# Shaping a minibinder against an Okeania endonuclease

The surface this binder covers, on an endonuclease from an unclassified Okeania, has two parts. One is a helical stretch with exposed hydrophobic side chains and lysines. The other is a neighbouring region, mostly loop, that mixes aromatic, aliphatic and charged residues.

Target sequence, possibly a single domain of the protein: MRSKTNKFNAVKTTANGIKFDSKYESQVYLKLRHILRLESIHCHHRAAYLGENGPDKRLCISNAYWRVDFMIKDGSKSLFAIEAKGRFTQPDKFKFLLWELYQNIPLIVVHSERNKPRGLHSSGLVHFLVWEQFNLMSGKDLVELVKVIKNRCRG

Starting binder, 63 residues: MSAEQKFVAKFAESVIEEGGREMSEEEIEEVYDEVAEDFEDEPEIDPDEHKDDLVEAILEVLS

The two are predicted to dock like this:
């Protein structure tokens, strides 16, 4: 008798029928599901590129939007976004700057400690958070971080 | 805002106003060059240093 068991914990079925762009993104999703209500988590959400707070409403158009990994909502109201970054590239500097200029809610960028971006710092609405710290947070901790970020932006 | 932030904002506004996601990469690069001319007096901005990265960033945002 020969028995060779393939022990594998396959990527969680791209988790509830949702396909993720990377294994890291799926890990962030699973953590979010652990600490937040499922209905508040919107994957691959399209946010308006220029947001409601843009200085010129002509530039708030439907064909210019940002696709975020996760948007956390309360009903129809967007509260904050989360982006999973396994690797930073030079274009990312400008993508986060565009968020700072045109969006009105926090973006939390979850990354590994060893892949911290050079020249990118938590300021304004964009906040960089190490995975190990994120992984230890409760939902209450995450909501409190969002409040801290918003208070920082008000000056 | 910093000079860099003003440059990036002007570039993004110009791309969206000229066609947004319907623009080709070449058309977006042309907008970059036009906006860069408006900022040539700014010593903090080296337009050749960031062109490829900023064009790639705007393409990703508009996709």
């Amino acid at each position: 008798m020969r028995s060779k068991t393939n022990k594998f914990n396959a990527v969680k079925t791209t988790a509830n029928g949702i396909k993720f762009d990377s294994k890291y993104e799926s890990q962030v999703y699973l953590k979010l599901r652990h600490i937040l209500r499922l209905e508040s988590i919107h994957c691959h959400h399209r946010a308006a590129y220029l947001g409601e707070n843009g200085p010129d409403k002509r530039l708030c158009i439907s064909n210019a939007y940002w696709r975020v990994d996760f948007m956390i909502k309360d009903g129809s109201k967007s509260l904050f976004a989360i982006e999973a970054k396994g690797r930073f590239t030079q274009p990312d500097k400008f993508k986060f700057l565009l968020w700072e200029l045109y969006q009105n809610i926090p973006l939390i960028v979850v990354h590994s400690e060893r892949n911290k971006p050079r020249g990118l710092h938590s300021s304004g609405l964009v906040h960089f958070l190490v995975w190990e710290q994120f992984n230890l947070m409760s939902g209450k901790d995450l909501v409190e971080l969002v409040k801290v970020i918003k208070n920082r932006c008000r000056g | 805002m910093s000079a860099e932030q003003k440059f990036v904002a002007k570039f993004a506004e110009s791309v969206i106003e000229e066609g947004g996601r319907e623009m080709s990469e070449e058309e977006i690069e042309e907008v970059y060059d036009e906006v860069a001319e408006d900022f040539e007096d700014e010593p903090e901005i080296d337009p050749d240093e960031h062109k490829d990265d900023l064009v790639e960033a705007i393409l990703e945002v508009l996709s």

The binder meets the target mainly through helices 1 and 3. All structures here are computer models, and every effect on binding is predicted from them rather than measured. Each mutant is built on the current lead, initially the starting binder, and compared with it. Replacements always refer to the binder.

## A12G + H50F + A57P + V61T

The A12G + H50F + A57P + V61T mutant is predicted to bind less well and has no reliable docked model. In the lead, binder A12 and V61 rest against target Y49, while binder H50 and A57 meet target F94. Glycine and proline can destabilize helices, and threonine adds polarity to a hydrophobic contact, but the individual effects cannot be separated.

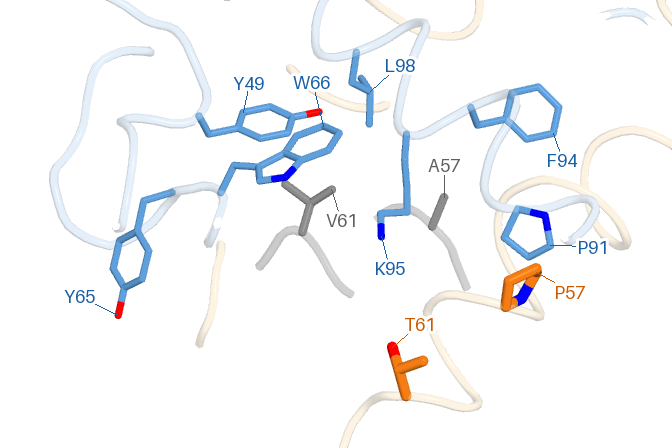
V61T and A57P, overlaid on the earlier design's pose near target Y49, W66, P91 and F94, with old side chains gray, new ones orange and target residues blue. These views use one predicted model apiece and draw its polar contacts as dashes; a bond that most other predictions lack is treated as absent in the text.

## E17Q + A57Q + E60R + S63T

E17Q + A57Q + E60R + S63T is likely to weaken binding, and its placement is uncertain. It removes the acids that pair binder E17 with target R58 and binder E60 with target K95. It also enlarges binder A57, which lies against target P91 and F94. Either change could contribute, while binder S63 only grazes target Y65.

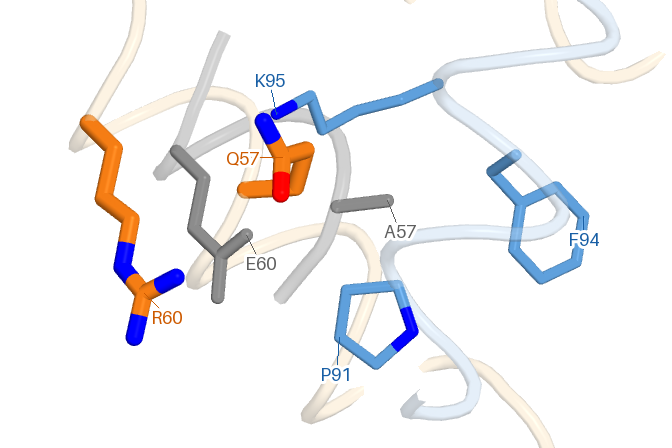
A57Q and E60R beside target P91, F94 and K95.

## Q5F + V8K + E17Y + R21V

For Q5F + V8K + E17Y + R21V, predicted affinity declines, and no dependable complex emerges. Binder V8 on helix 1 normally nestles among target F94, L97, L98 and L101. Burying a charged lysine there is probably costly, though the accompanying replacements prevent a firm attribution.

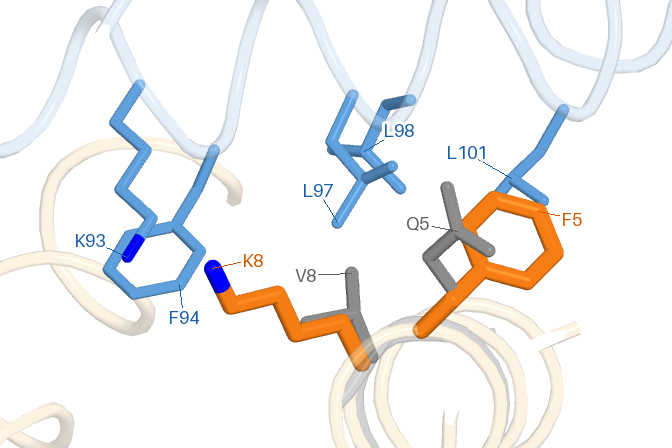
V8K and Q5F, overlaid on the earlier design's pose near target F94, L97, L98 and L101.

## E13F

The affinity of E13F is estimated to be lower than the lead's. Binder E13, on helix 1, hydrogen-bonds to target Y102, which a phenylalanine side chain cannot do. The mutant's position on the target is unresolved, so the lost bond is a plausible cause, as is the ring's bulk.

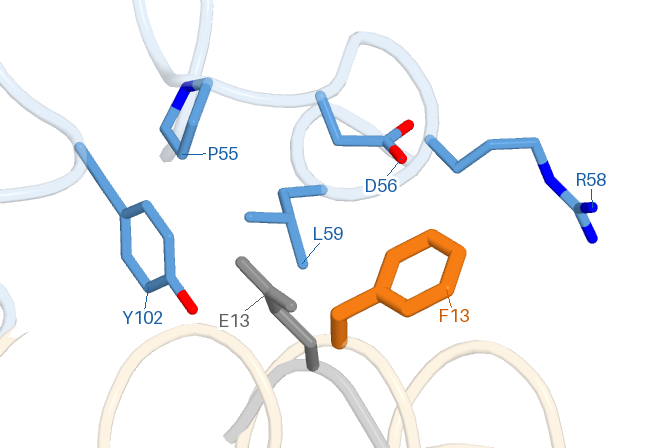
E13F near target P55, D56 and Y102.

## E17R

E17R is classed as preserving predicted affinity. The glutamate on helix 1 forms a salt bridge with target R58, and the arginine forms one with target D56 instead, while binder I16 loses touch with target L50. This loop offers partners of both signs, which may explain why charge reversal is tolerated. The lead is unchanged.

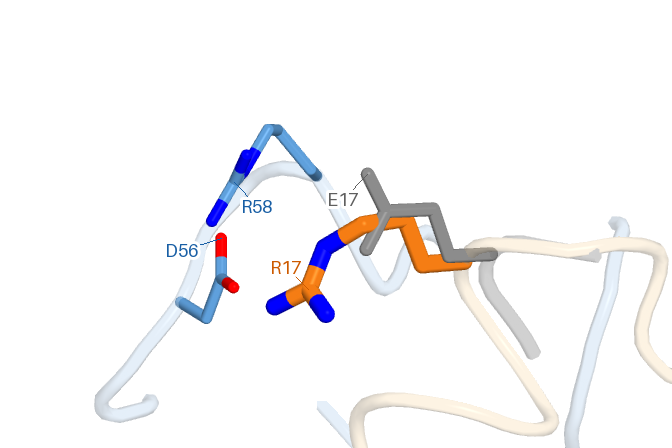
E17R with target D56 and R58.

## Q5E

Modelling finds Q5E inconsequential for binding. Binder Q5, early in helix 1, lies against target L97, whereas the glutamate only brushes target L97 and L101. That packing appears to contribute little, and the lead keeps its glutamine.

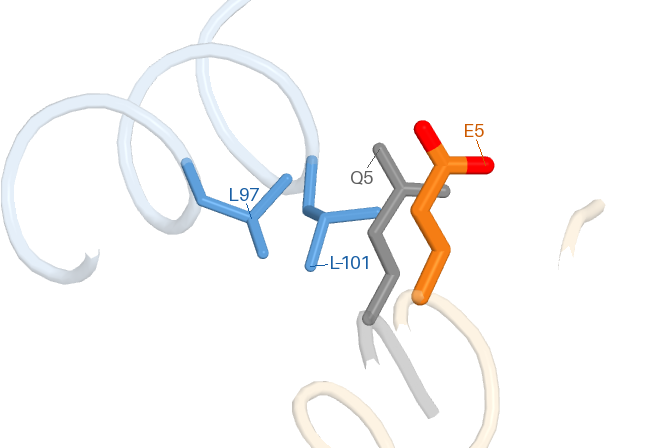
Q5E beside target L97 and L101.

## E60L

E60L is expected to harm binding, and the mutant cannot be placed with confidence. Binder E60, on helix 3, lies along target K95 and forms a salt bridge with it, but also sits near the like-charged target D92. Leucine removes both attraction and repulsion, and the result suggests that the attraction matters more.

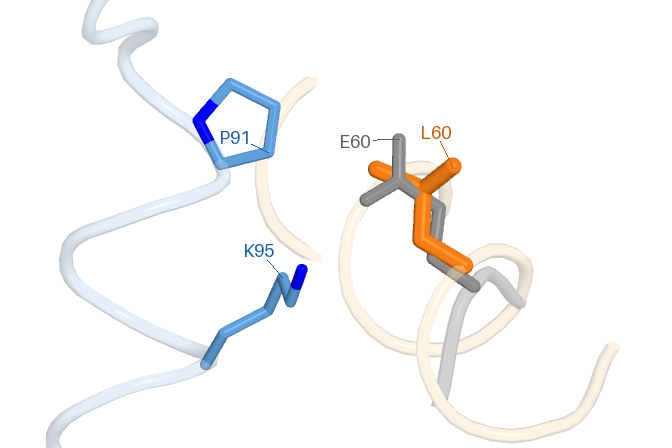
E60L near target P91 and K95.

## I16V + E17R + R21K + V61I

For I16V + E17R + R21K + V61I, predicted affinity improves greatly, and this mutant becomes the current lead. On helix 3, binder I61 keeps the valine's contacts with target Y49 and W66 and also reaches target K95. On helix 1, binder V16 still meets target Y49 and L50 but exchanges target I61 for L59, which binder R17 just grazes.

In the following loop, binder K21 gains a backbone-to-backbone hydrogen bond with target N63, though it remains near the like-charged target R46. Binder E13 now also packs against target P55 and Y102. These small adjustments seem to improve the fit, but none can take the credit individually, and E17R alone was predicted to be neutral.

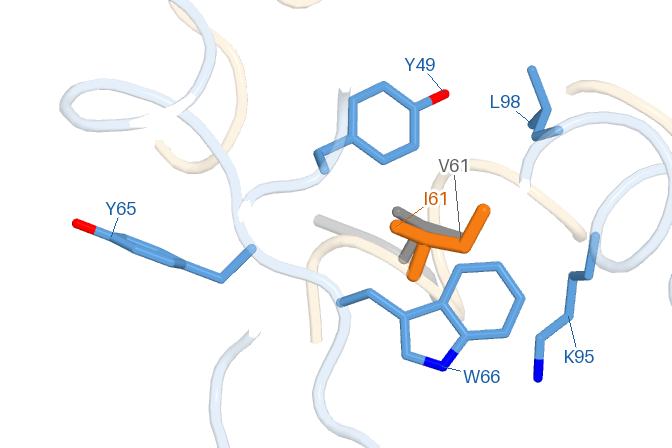
V61I among target Y49, W66 and K95.

## V8A + E13H + V16R + L62E

The affinity of V8A + E13H + V16R + L62E is estimated to fall far below the lead's, with no trustworthy docking. Alanine offers less surface to target F94, L97 and L98, and histidine displaces the glutamate bonded to target Y102. Charges also arrive where binder V16 meets target Y49, L50 and L59 and binder L62 meets target A64. Any of these could be damaging.

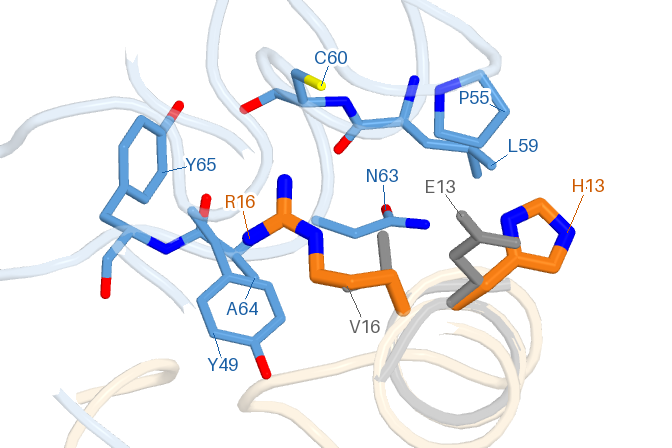
V16R and E13H, overlaid on the earlier design's pose near target Y49, P55 and L59.

## Q5N + V16Q + E56A + A57Y

Q5N + V16Q + E56A + A57Y is classed as sharply lowering predicted affinity, and its binding geometry is uncertain. Glutamine brings a polar amide into the hydrophobic surroundings of binder V16. On helix 3, binder E56 and A57 both touch target P91, and one shrinks while the other grows considerably. This mutant alone cannot apportion the loss.

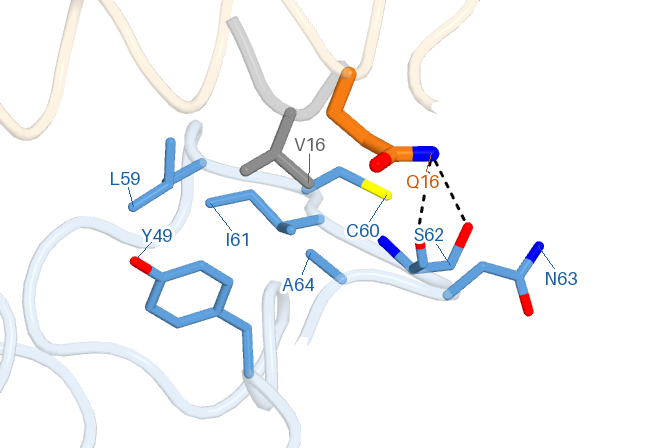
V16Q near target Y49, L59 and I61.

## E60I

Modelling finds E60I detrimental to binding. Isoleucine still lies against target K95 but cannot form the salt bridge, and binder V16 loses contact with target L59. As with leucine, hydrophobic surface seems a poor substitute for the charge pair.

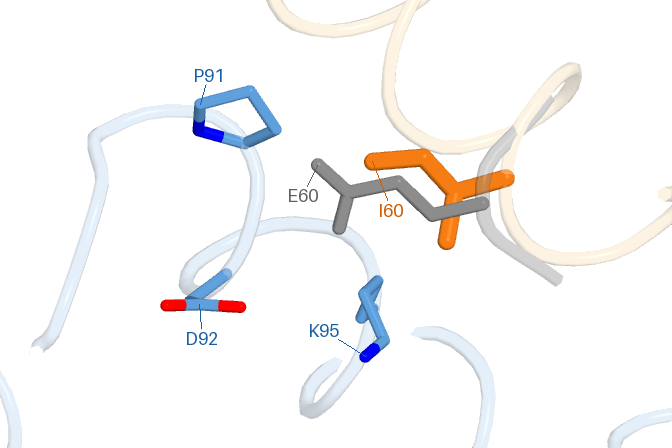
E60I beside target P91, D92 and K95.

## A57Y

A57Y is likely to be severely detrimental to binding and yields no convincing complex. The alanine's methyl group on helix 3 fits against target P91 and F94, probably leaving too little room for a ring. This replacement could by itself account for the loss in the earlier combination containing it.

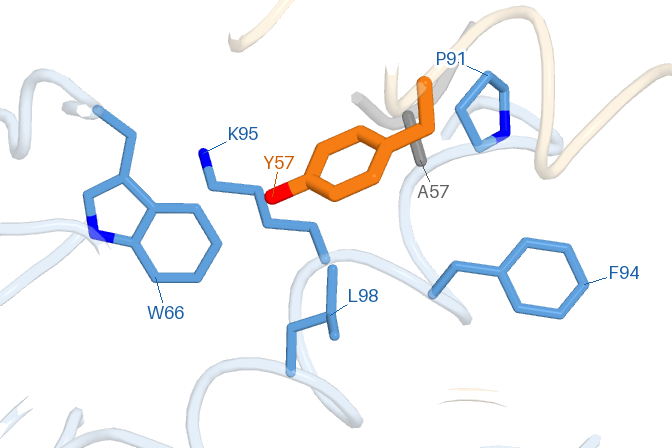
A57Y near target P91, F94 and K95.

## E60P

For E60P, predicted affinity drops steeply. Proline gives up the salt bridge to target K95 and only skims target Y65. Binder I61 gains packing and a backbone hydrogen bond with target Y65, and binder A57 reaches target K95. However, binder A12 leaves target Y49, and binder K21 loses its bond to target N63. Proline probably distorts helix 3 as well as removing the charge.

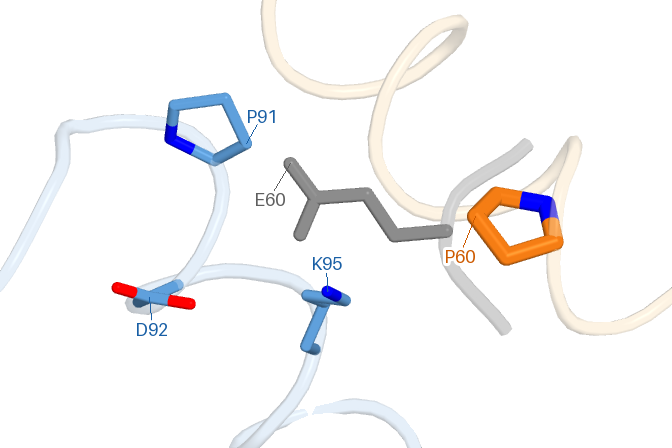
E60P with target P91, D92 and K95.

## E13L + V16L + A57K + E60D

The affinity of E13L + V16L + A57K + E60D is estimated to be much lower, and no reliable pose is found. Leucine at binder position 13 cannot hydrogen-bond to target Y102, lysine may crowd target P91 and F94, and aspartate has a shorter reach toward target K95. The first two echo earlier single replacements, but none is isolated here.

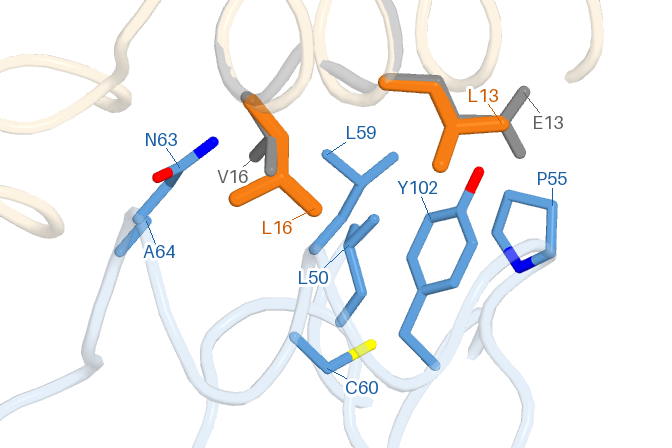
E13L and V16L, overlaid on the earlier design's pose near target L50, P55, L59 and Y102.

## A12I + E56A + A57M + I61L

A12I + E56A + A57M + I61L is classed as strongly reducing predicted affinity, with its placement in doubt. It alters binder A12 and I61, both against target Y49, and binder E56 and A57, both against target P91. Another enlargement at position 57 is a reasonable suspect, although the other replacements may contribute.

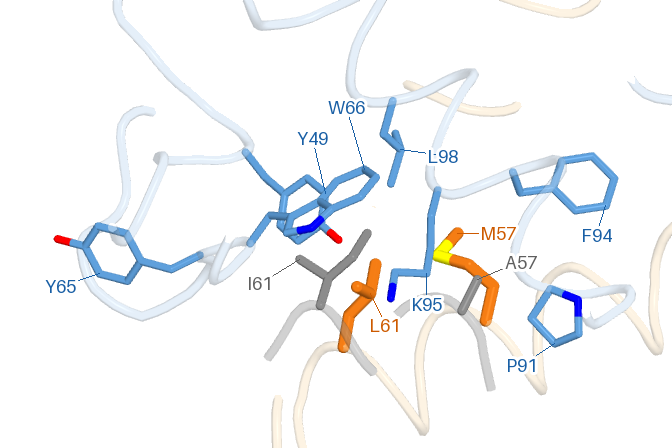
I61L and A57M near target Y49, W66, P91 and F94.

## A12F

Modelling finds A12F highly beneficial for binding, and it becomes the current lead. Alanine on helix 1 touches only target Y49, whereas phenylalanine reaches target I61, A64, L98 and Y102. The ring apparently fills a hydrophobic space between the target's loop and helix.

Elsewhere, binder M1 meets target P55 and binder E4 packs against target L97. The gain comes even though binder V16 leaves target Y49, binder K21 loses its bond to target N63, and binder E13 approaches the like-charged target D56. Binder K21 also moves away from target R46, which may ease a repulsion.

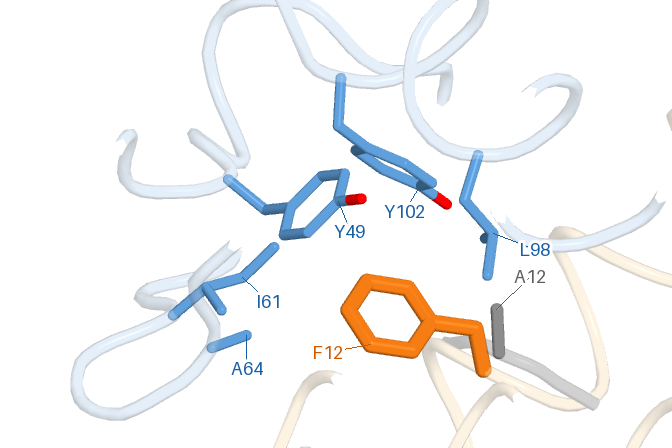
A12F among target Y49, I61, A64, L98 and Y102.

## L54F

L54F is expected to weaken binding, so the lead keeps its leucine. Both side chains at this helix 3 position touch target F94. In the mutant, binder F11, I58 and I61 also reach that ring, but binder H50 and D53 lose it, and binder Q5 leaves target L97. The extra bulk seems to rearrange an already occupied site unfavorably.

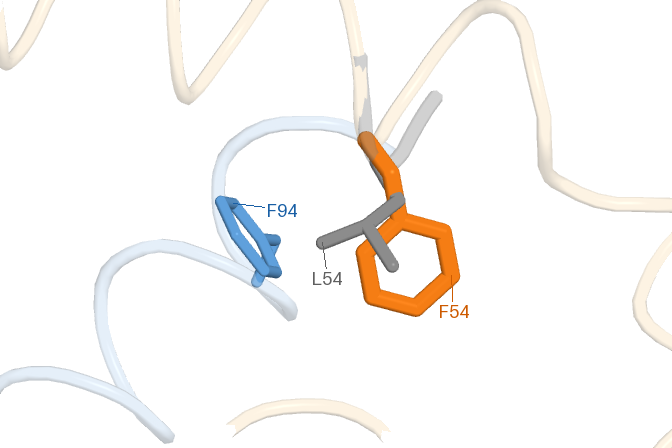
L54F against target F94.

## Q5K

For Q5K, predicted affinity holds steady. Lysine keeps the contact with target L97 and adds a salt bridge to target E100, while binder M1 and E13 lose target P55. Together with Q5E, this suggests that the position tolerates either charge. The replacement is not carried forward.

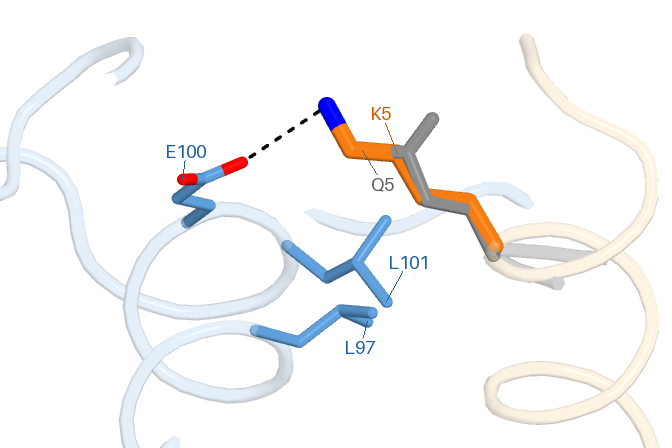
Q5K beside target L97, E100 and L101.

## The resulting design

The best design carries A12F + I16V + E17R + R21K + V61I. It is predicted to bind far better than the starting binder, and its interface is modelled with confidence.

Final sequence: MSAEQKFVAKFFESVVREGGKEMSEEEIEEVYDEVAEDFEDEPEIDPDEHKDDLVEAILEILS

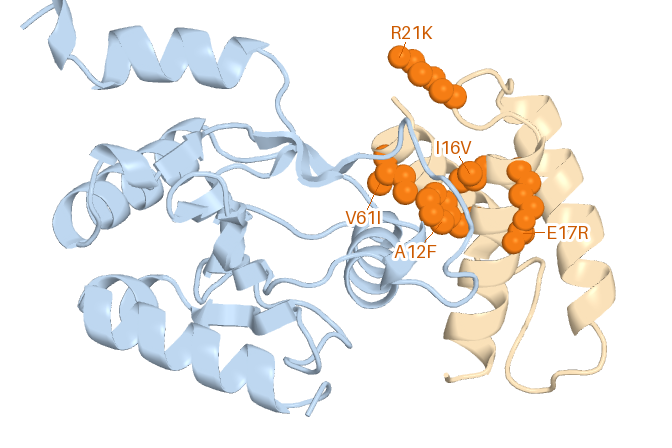
The whole final complex, with the target pale blue, the binder pale orange and side chains that differ from the start as orange spheres.

## What this target wants from a binder

On helix 1, the predictions favor an aromatic ring at binder position 12, reaching target I61, A64, L98 and Y102. Compact hydrophobic residues flank it, with binder V8 against target F94, L97 and L98 and binder V16 against target L59 and I61, although neither is tested alone. Glutamate is favored at position 13, where it hydrogen-bonds to target Y102. Binder positions 5 and 17 appear to accept either charge.

On helix 3, the models favor leucine over phenylalanine at position 54 beside target F94, a small alanine at 57 against target P91, and glutamate at 60 paired with target K95. Isoleucine at binder position 61, against target Y49 and K95, belongs to the favored combination.

The predictions argue against bulk at positions 54 and 57, hydrophobic substitutes for the glutamates at 13 and 60, and proline in helix 3. Charged or polar residues at 8 and 16 also look risky, though that evidence comes only from combined replacements.